# Side-chain replacements in a nanobody against a Burkholderia cytoplasmic protein

The starting design is a nanobody (VHH) that sits across a mostly helical face of its target, a cytoplasmic protein from Burkholderia, or possibly one domain of it. All structures and binding effects here are computed rather than measured.

Target sequence: MIADKQVASALNDMILQMGADLDRSLLTVQASCPESEFVAYREFVSQVMSTMLTDFMNPLYARHPDLKPPELT

Starting design: DVQLVESGGGLVQPGGSLRLSCAASGRTFLLLIMGWFRQAPGKEREFIGAIFVITGVTYYALSEKGRFTISRDNSKNTLYLQMNSLRPEDTAVYYCAASLQYFSMLEGSPDYWGQGTLVTVSS

Numbering runs sequentially along each chain, without an antibody scheme. The binder's CDR1 lies by target E35 and R42, CDR2 follows the helix from R42 to N58, and CDR3 reaches from the surface around target D23 to the C-terminal loop. Each mutant is made from the best design so far, which I call the reference.

## 1. F52→Y

Binder F52, in CDR2, rests against target M49, S50 and L53. By the model's reckoning, the F52→Y mutant is a weaker binder than the reference. No reliable pose emerges, so I can only suspect that this largely nonpolar patch accommodates a hydroxyl poorly.

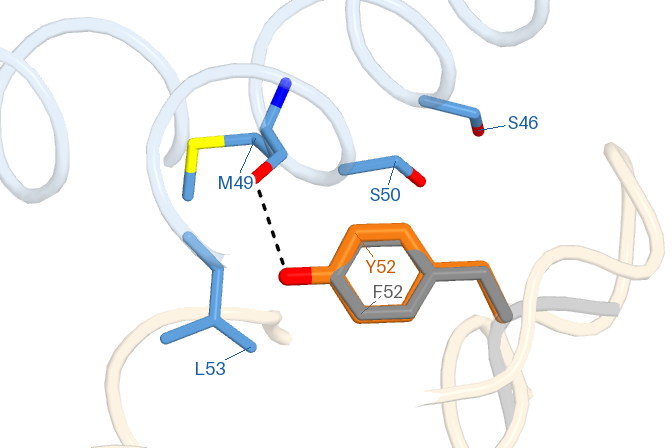
F52→Y, with the old side chain in gray, the new one in orange, and target S46, M49, S50 and L53 in blue. Dashes in these pictures mark polar contacts in a single prediction; only those that persist from model to model count as bonds in the text.

## 2. I54→L

Binder I54, also in CDR2, touches target R42, E43 and S46. My guess from the prediction is that I54→L leaves binding about unchanged, so the reference stays. Leucine still meets R42 and S46, apparently making a similar hydrophobic contact.

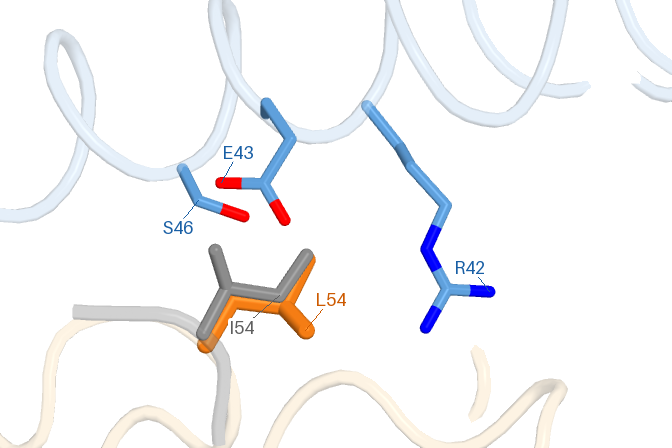
I54→L beside target R42, E43 and S46.

## 3. Q101→K

In CDR3, Q101 hydrogen-bonds to the backbone of target D23 and leans on D23 and L27. With the reference as the baseline, Q101→K lowers predicted affinity. There is no dependable pose to inspect, but lysine may be unable to reproduce the amide's bonding geometry, even with an acid nearby.

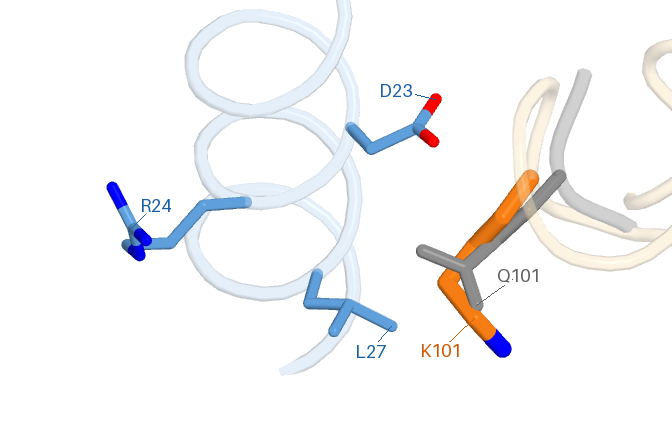
Q101→K beside target D23, R24 and L27.

## 4. I54→S

This replacement puts a small polar residue where binder I54 meets target R42, E43 and S46. Against the reference, I54→S is predicted to give a far better binder, and it is carried forward.

The serine hydrogen-bonds to target S46 and the pose shifts. Binder F29 gains target F38 and V39, and binder L30 gains target Q30, though some CDR2 and framework contacts go. Since leucine makes little difference here, I infer that shedding bulk, adding a hydroxyl, or both let CDR1 settle closer.

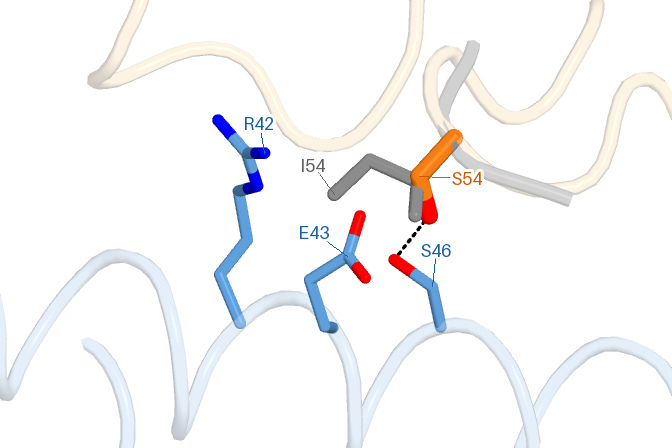
I54→S beside target R42, E43 and S46.

## 5. F29→S

The ring of binder F29 now covers target E35, F38 and V39, while its backbone bonds to R42. The computed verdict on F29→S is probably a far worse binder. Only the backbone bond survives at this position, and the pose shifts, suggesting that the ring anchors CDR1.

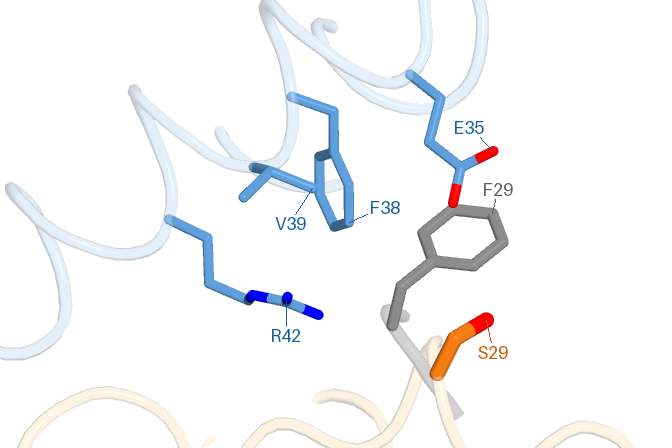
F29→S beside target E35, F38, V39 and R42.

## 6. V57→L

Binder V57, in CDR2, sits against target S50. The model reckons V57→L a much weaker binder than the reference. Leucine also reaches target T54, but binder S54 loses its bond to target S46, and binder L100 leaves target L27. The longer side chain may wedge the surfaces apart.

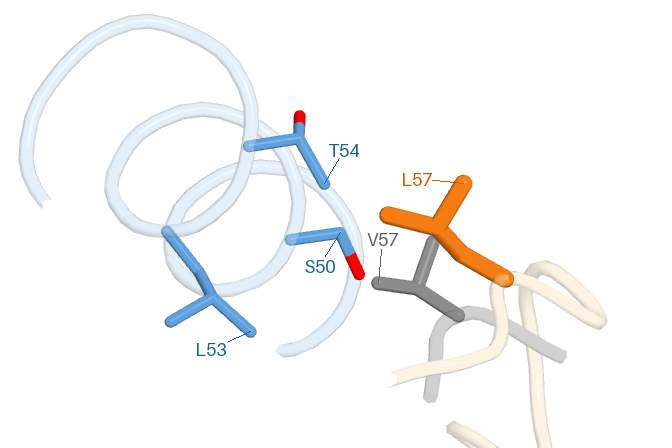
V57→L beside target S50, L53 and T54.

## 7. L30→Y

Binder L30, in CDR1, contacts target Q30 and F38. Going by the model, I expect L30→Y to weaken binding greatly. Tyrosine keeps both partners, but binder F29 loses target F38 and binder L32 loses target R42, so the larger ring may displace its neighbours.

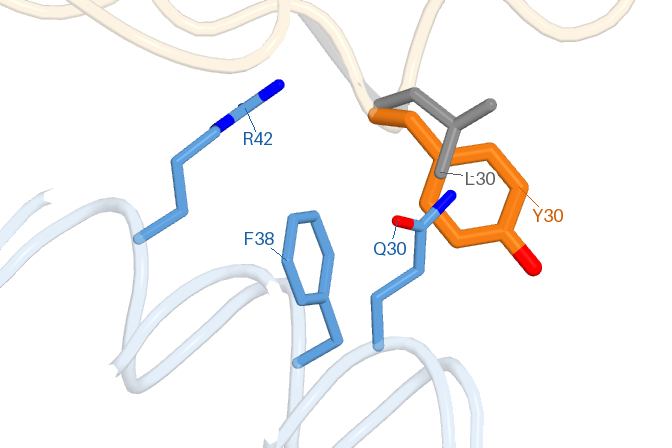
L30→Y beside target Q30, F38 and R42.

## 8. L30→E

Here an acid replaces the same binder leucine beside target Q30 and F38. Relative to the reference, L30→E sharply lowers modelled affinity. The pose is too uncertain to read, though a carboxylate against an aromatic face would plausibly be costly to desolvate.

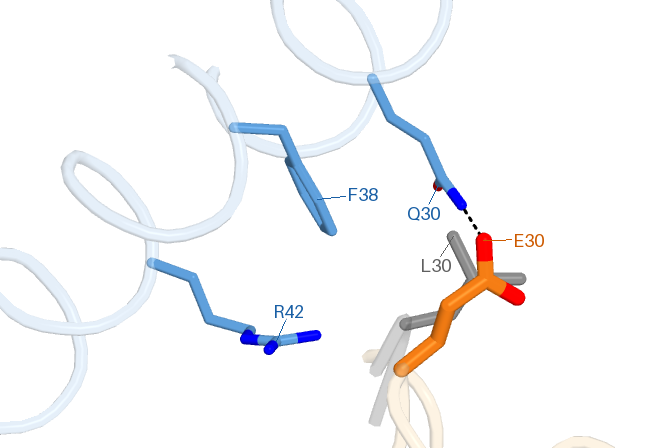
L30→E beside target Q30, F38 and R42.

## 9. Y102→F

In CDR3, Y102 lies on target M49 and bonds through its backbone to D23. Against the reference, Y102→F is predicted to improve the binder, and it becomes the new reference. Both contacts persist, and binder Y59 gains packing against target K68. Perhaps the hydroxyl is simply a burden in nonpolar surroundings.

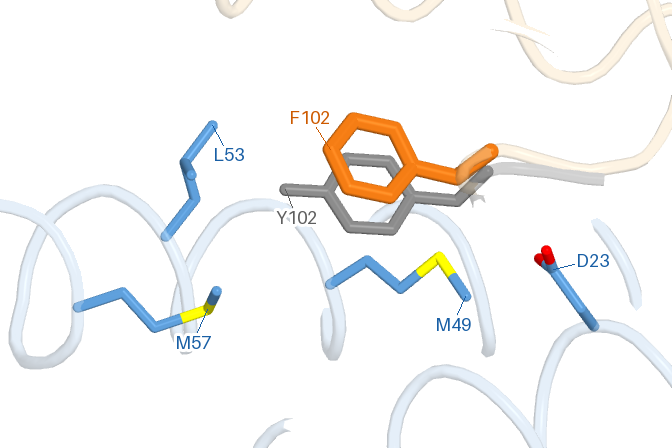
Y102→F beside target D23, M49, L53 and M57.

## 10. R27→Q

Binder R27, in CDR1, has no consistent partner on the target. On the computed evidence, R27→Q is probably neutral, and it is not kept. Glutamine finds no lasting contact either, which fits a position contributing little in this pose.

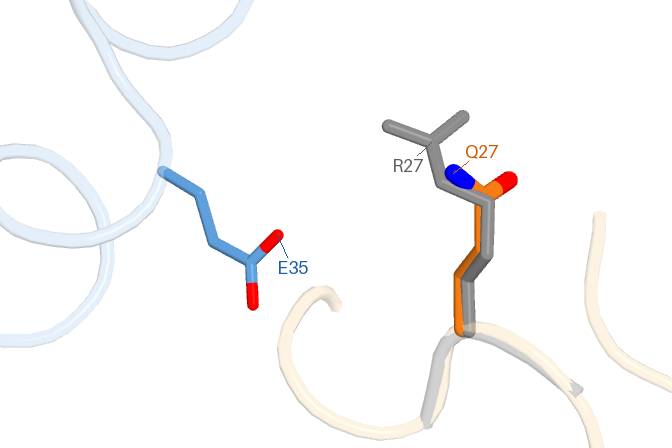
R27→Q with target E35.

## 11. F29→P

Proline replaces the binder ring that spans target E35, F38 and V39. By the model's reckoning, F29→P binds more weakly than the reference. The backbone bond to target R42 remains but the packing goes, as with serine, again pointing to a need for a broad side chain.

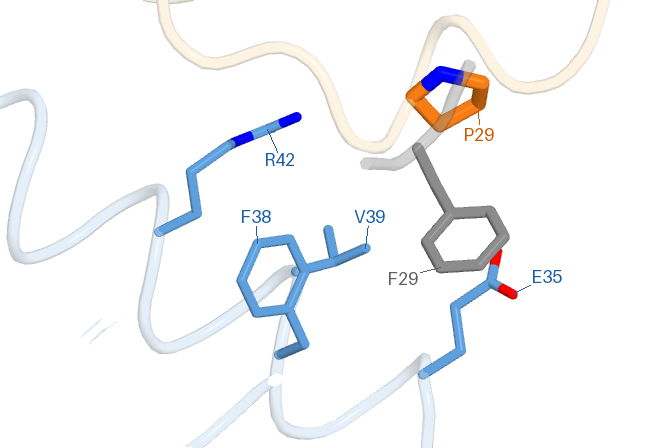
F29→P beside target E35, F38, V39 and R42.

## 12. Y59→V

Binder Y59, in CDR2, touches target L53 and K68, and hydrogen-bonds to K68 and the L72 backbone. My reading of the prediction is that Y59→V weakens binding severely. Valine touches only target L72, and distant binder F29 loses its packing, so the tyrosine may help orient the whole nanobody.

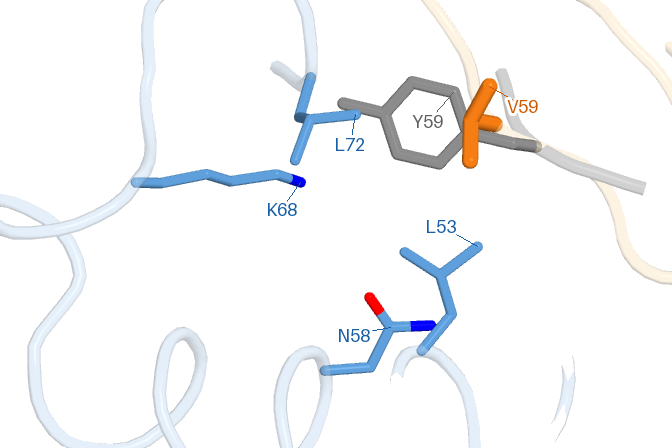
Y59→V beside target L53, N58, K68 and L72.

## 13. L32→D

Binder L32, in CDR1, nestles among target L26, R42 and S46. With the reference as the baseline, L32→D raises predicted affinity, and it is carried forward.

Aspartate stays against R42 and hydrogen-bonds to target S46, which binder S54 releases. A short acid plausibly suits a site bordered by arginine and serine, although no salt bridge to R42 is modelled.

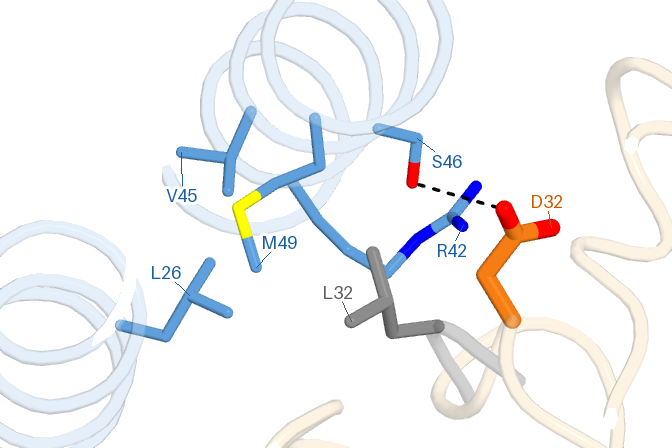
L32→D beside target L26, R42, V45, S46 and M49.

## 14. F103→S

In CDR3, F103 lies over target L16, G19, D23 and M49, with a backbone bond to D23. F103→S is predicted to leave the binder far poorer than the reference. Serine adds a hydrogen bond to D23, which apparently cannot repay the lost hydrophobic packing.

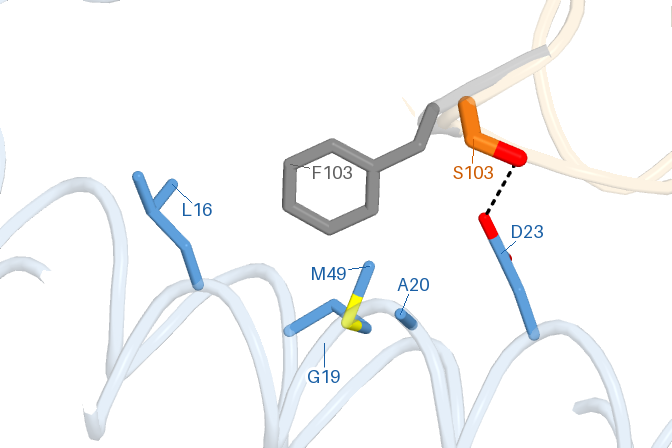
F103→S beside target L16, G19, A20, D23 and M49.

## 15. Y59→H

Binder Y59 now contacts target L53, Y61, K68 and P69, and bonds to the P69 backbone. The model marks Y59→H as probably a much worse binder. Histidine instead touches target L72 and bonds to its backbone, while binder F47 and Y60 lose contacts with the target loop. The smaller ring seems unable to bridge helix and loop.

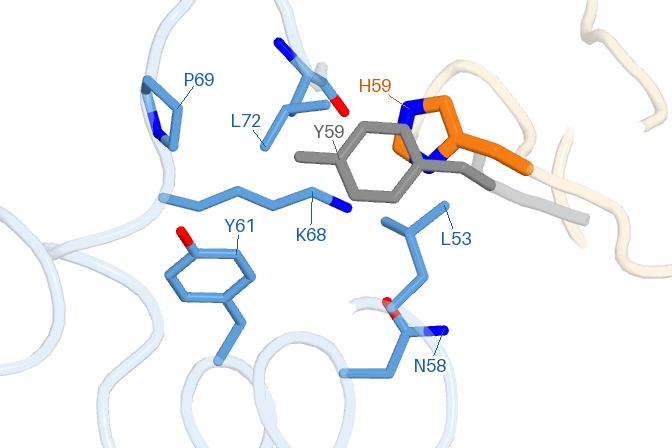
Y59→H beside target L53, Y61, K68, P69 and L72.

## 16. Y59→N

An amide replaces the same binder tyrosine between target L53, Y61, K68 and P69. As the model has it, Y59→N is a weaker binder than the reference. Asparagine only grazes target L53 and L72, again suggesting insufficient reach. The contacts don't explain why it costs less than histidine.

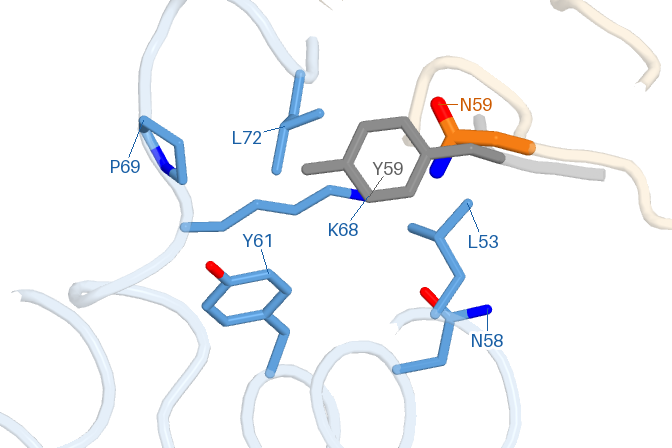
Y59→N beside target L53, Y61, K68, P69 and L72.

## 17. L30→S

Binder L30 now rests on target E35 and F38. My guess, following the model, is that L30→S weakens binding. Serine keeps only F38, and contacts along the target's C-terminal loop rearrange. It probably offers too little nonpolar surface.

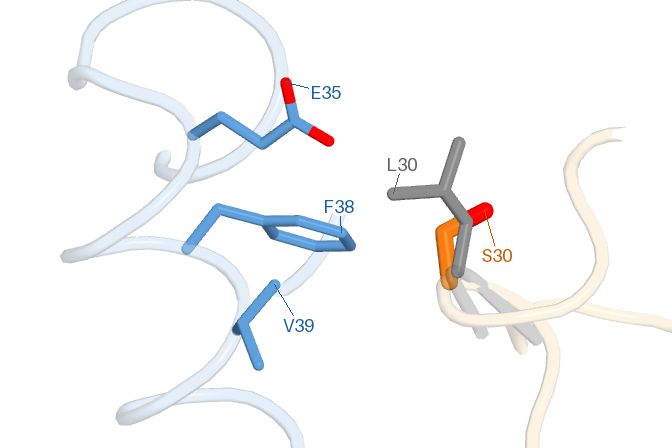
L30→S beside target E35, F38 and V39.

## 18. V57→I

Binder V57 now fits against target S50, L53 and T54. Compared with the reference, V57→I greatly lowers computed affinity. Isoleucine misses L53, and binder D32, F47 and Y59 each lose packing. As with leucine, one extra carbon seems too much.

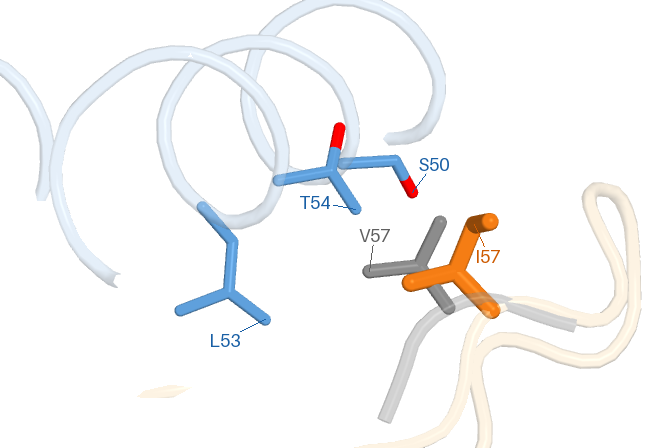
V57→I beside target S50, L53 and T54.

## 19. L30→I

This replacement moves the branch point of binder L30, which touches target E35 and F38. Against the reference, L30→I is predicted to leave binding about the same, so leucine stays. Isoleucine retains F38, suggesting that a medium aliphatic group there is enough.

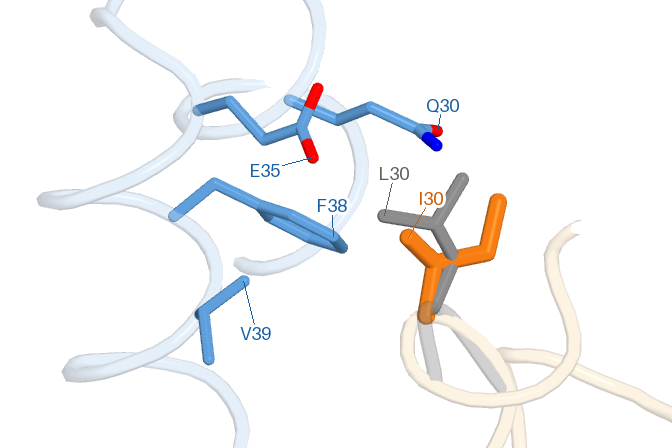
L30→I beside target Q30, E35, F38 and V39.

## The resulting design and what the target wants

The best design is L32→D + I54→S + Y102→F, predicted to bind far better than the start, with a confidently modelled interface.

Final sequence: DVQLVESGGGLVQPGGSLRLSCAASGRTFLLDIMGWFRQAPGKEREFIGAIFVSTGVTYYALSEKGRFTISRDNSKNTLYLQMNSLRPEDTAVYYCAASLQFFSMLEGSPDYWGQGTLVTVSS

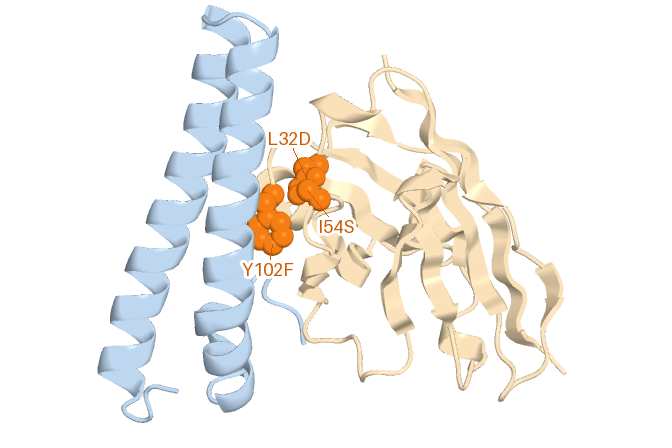
The whole final complex, with the target in pale blue, the binder in pale orange, and side chains that differ from the start as orange spheres.

The predictions favor aromatic anchors spread across the binder: F29 on target E35 and V39, F52 and F102 on target M49 and L53, F103 over target L16 and G19, and Y59 reaching from target L53 to the loop at P69. Between them, they favor small polar side chains at binder 32 and 54, near target R42 and S46. They also prefer glutamine to lysine at binder 101, beside target D23, and leucine or isoleucine at binder 30, against target F38.

On the binder, the predictions argue against shrinking positions 29, 59 or 103, carrying a ring hydroxyl at 52 or 102, enlarging V57, or putting tyrosine, glutamate or serine at 30.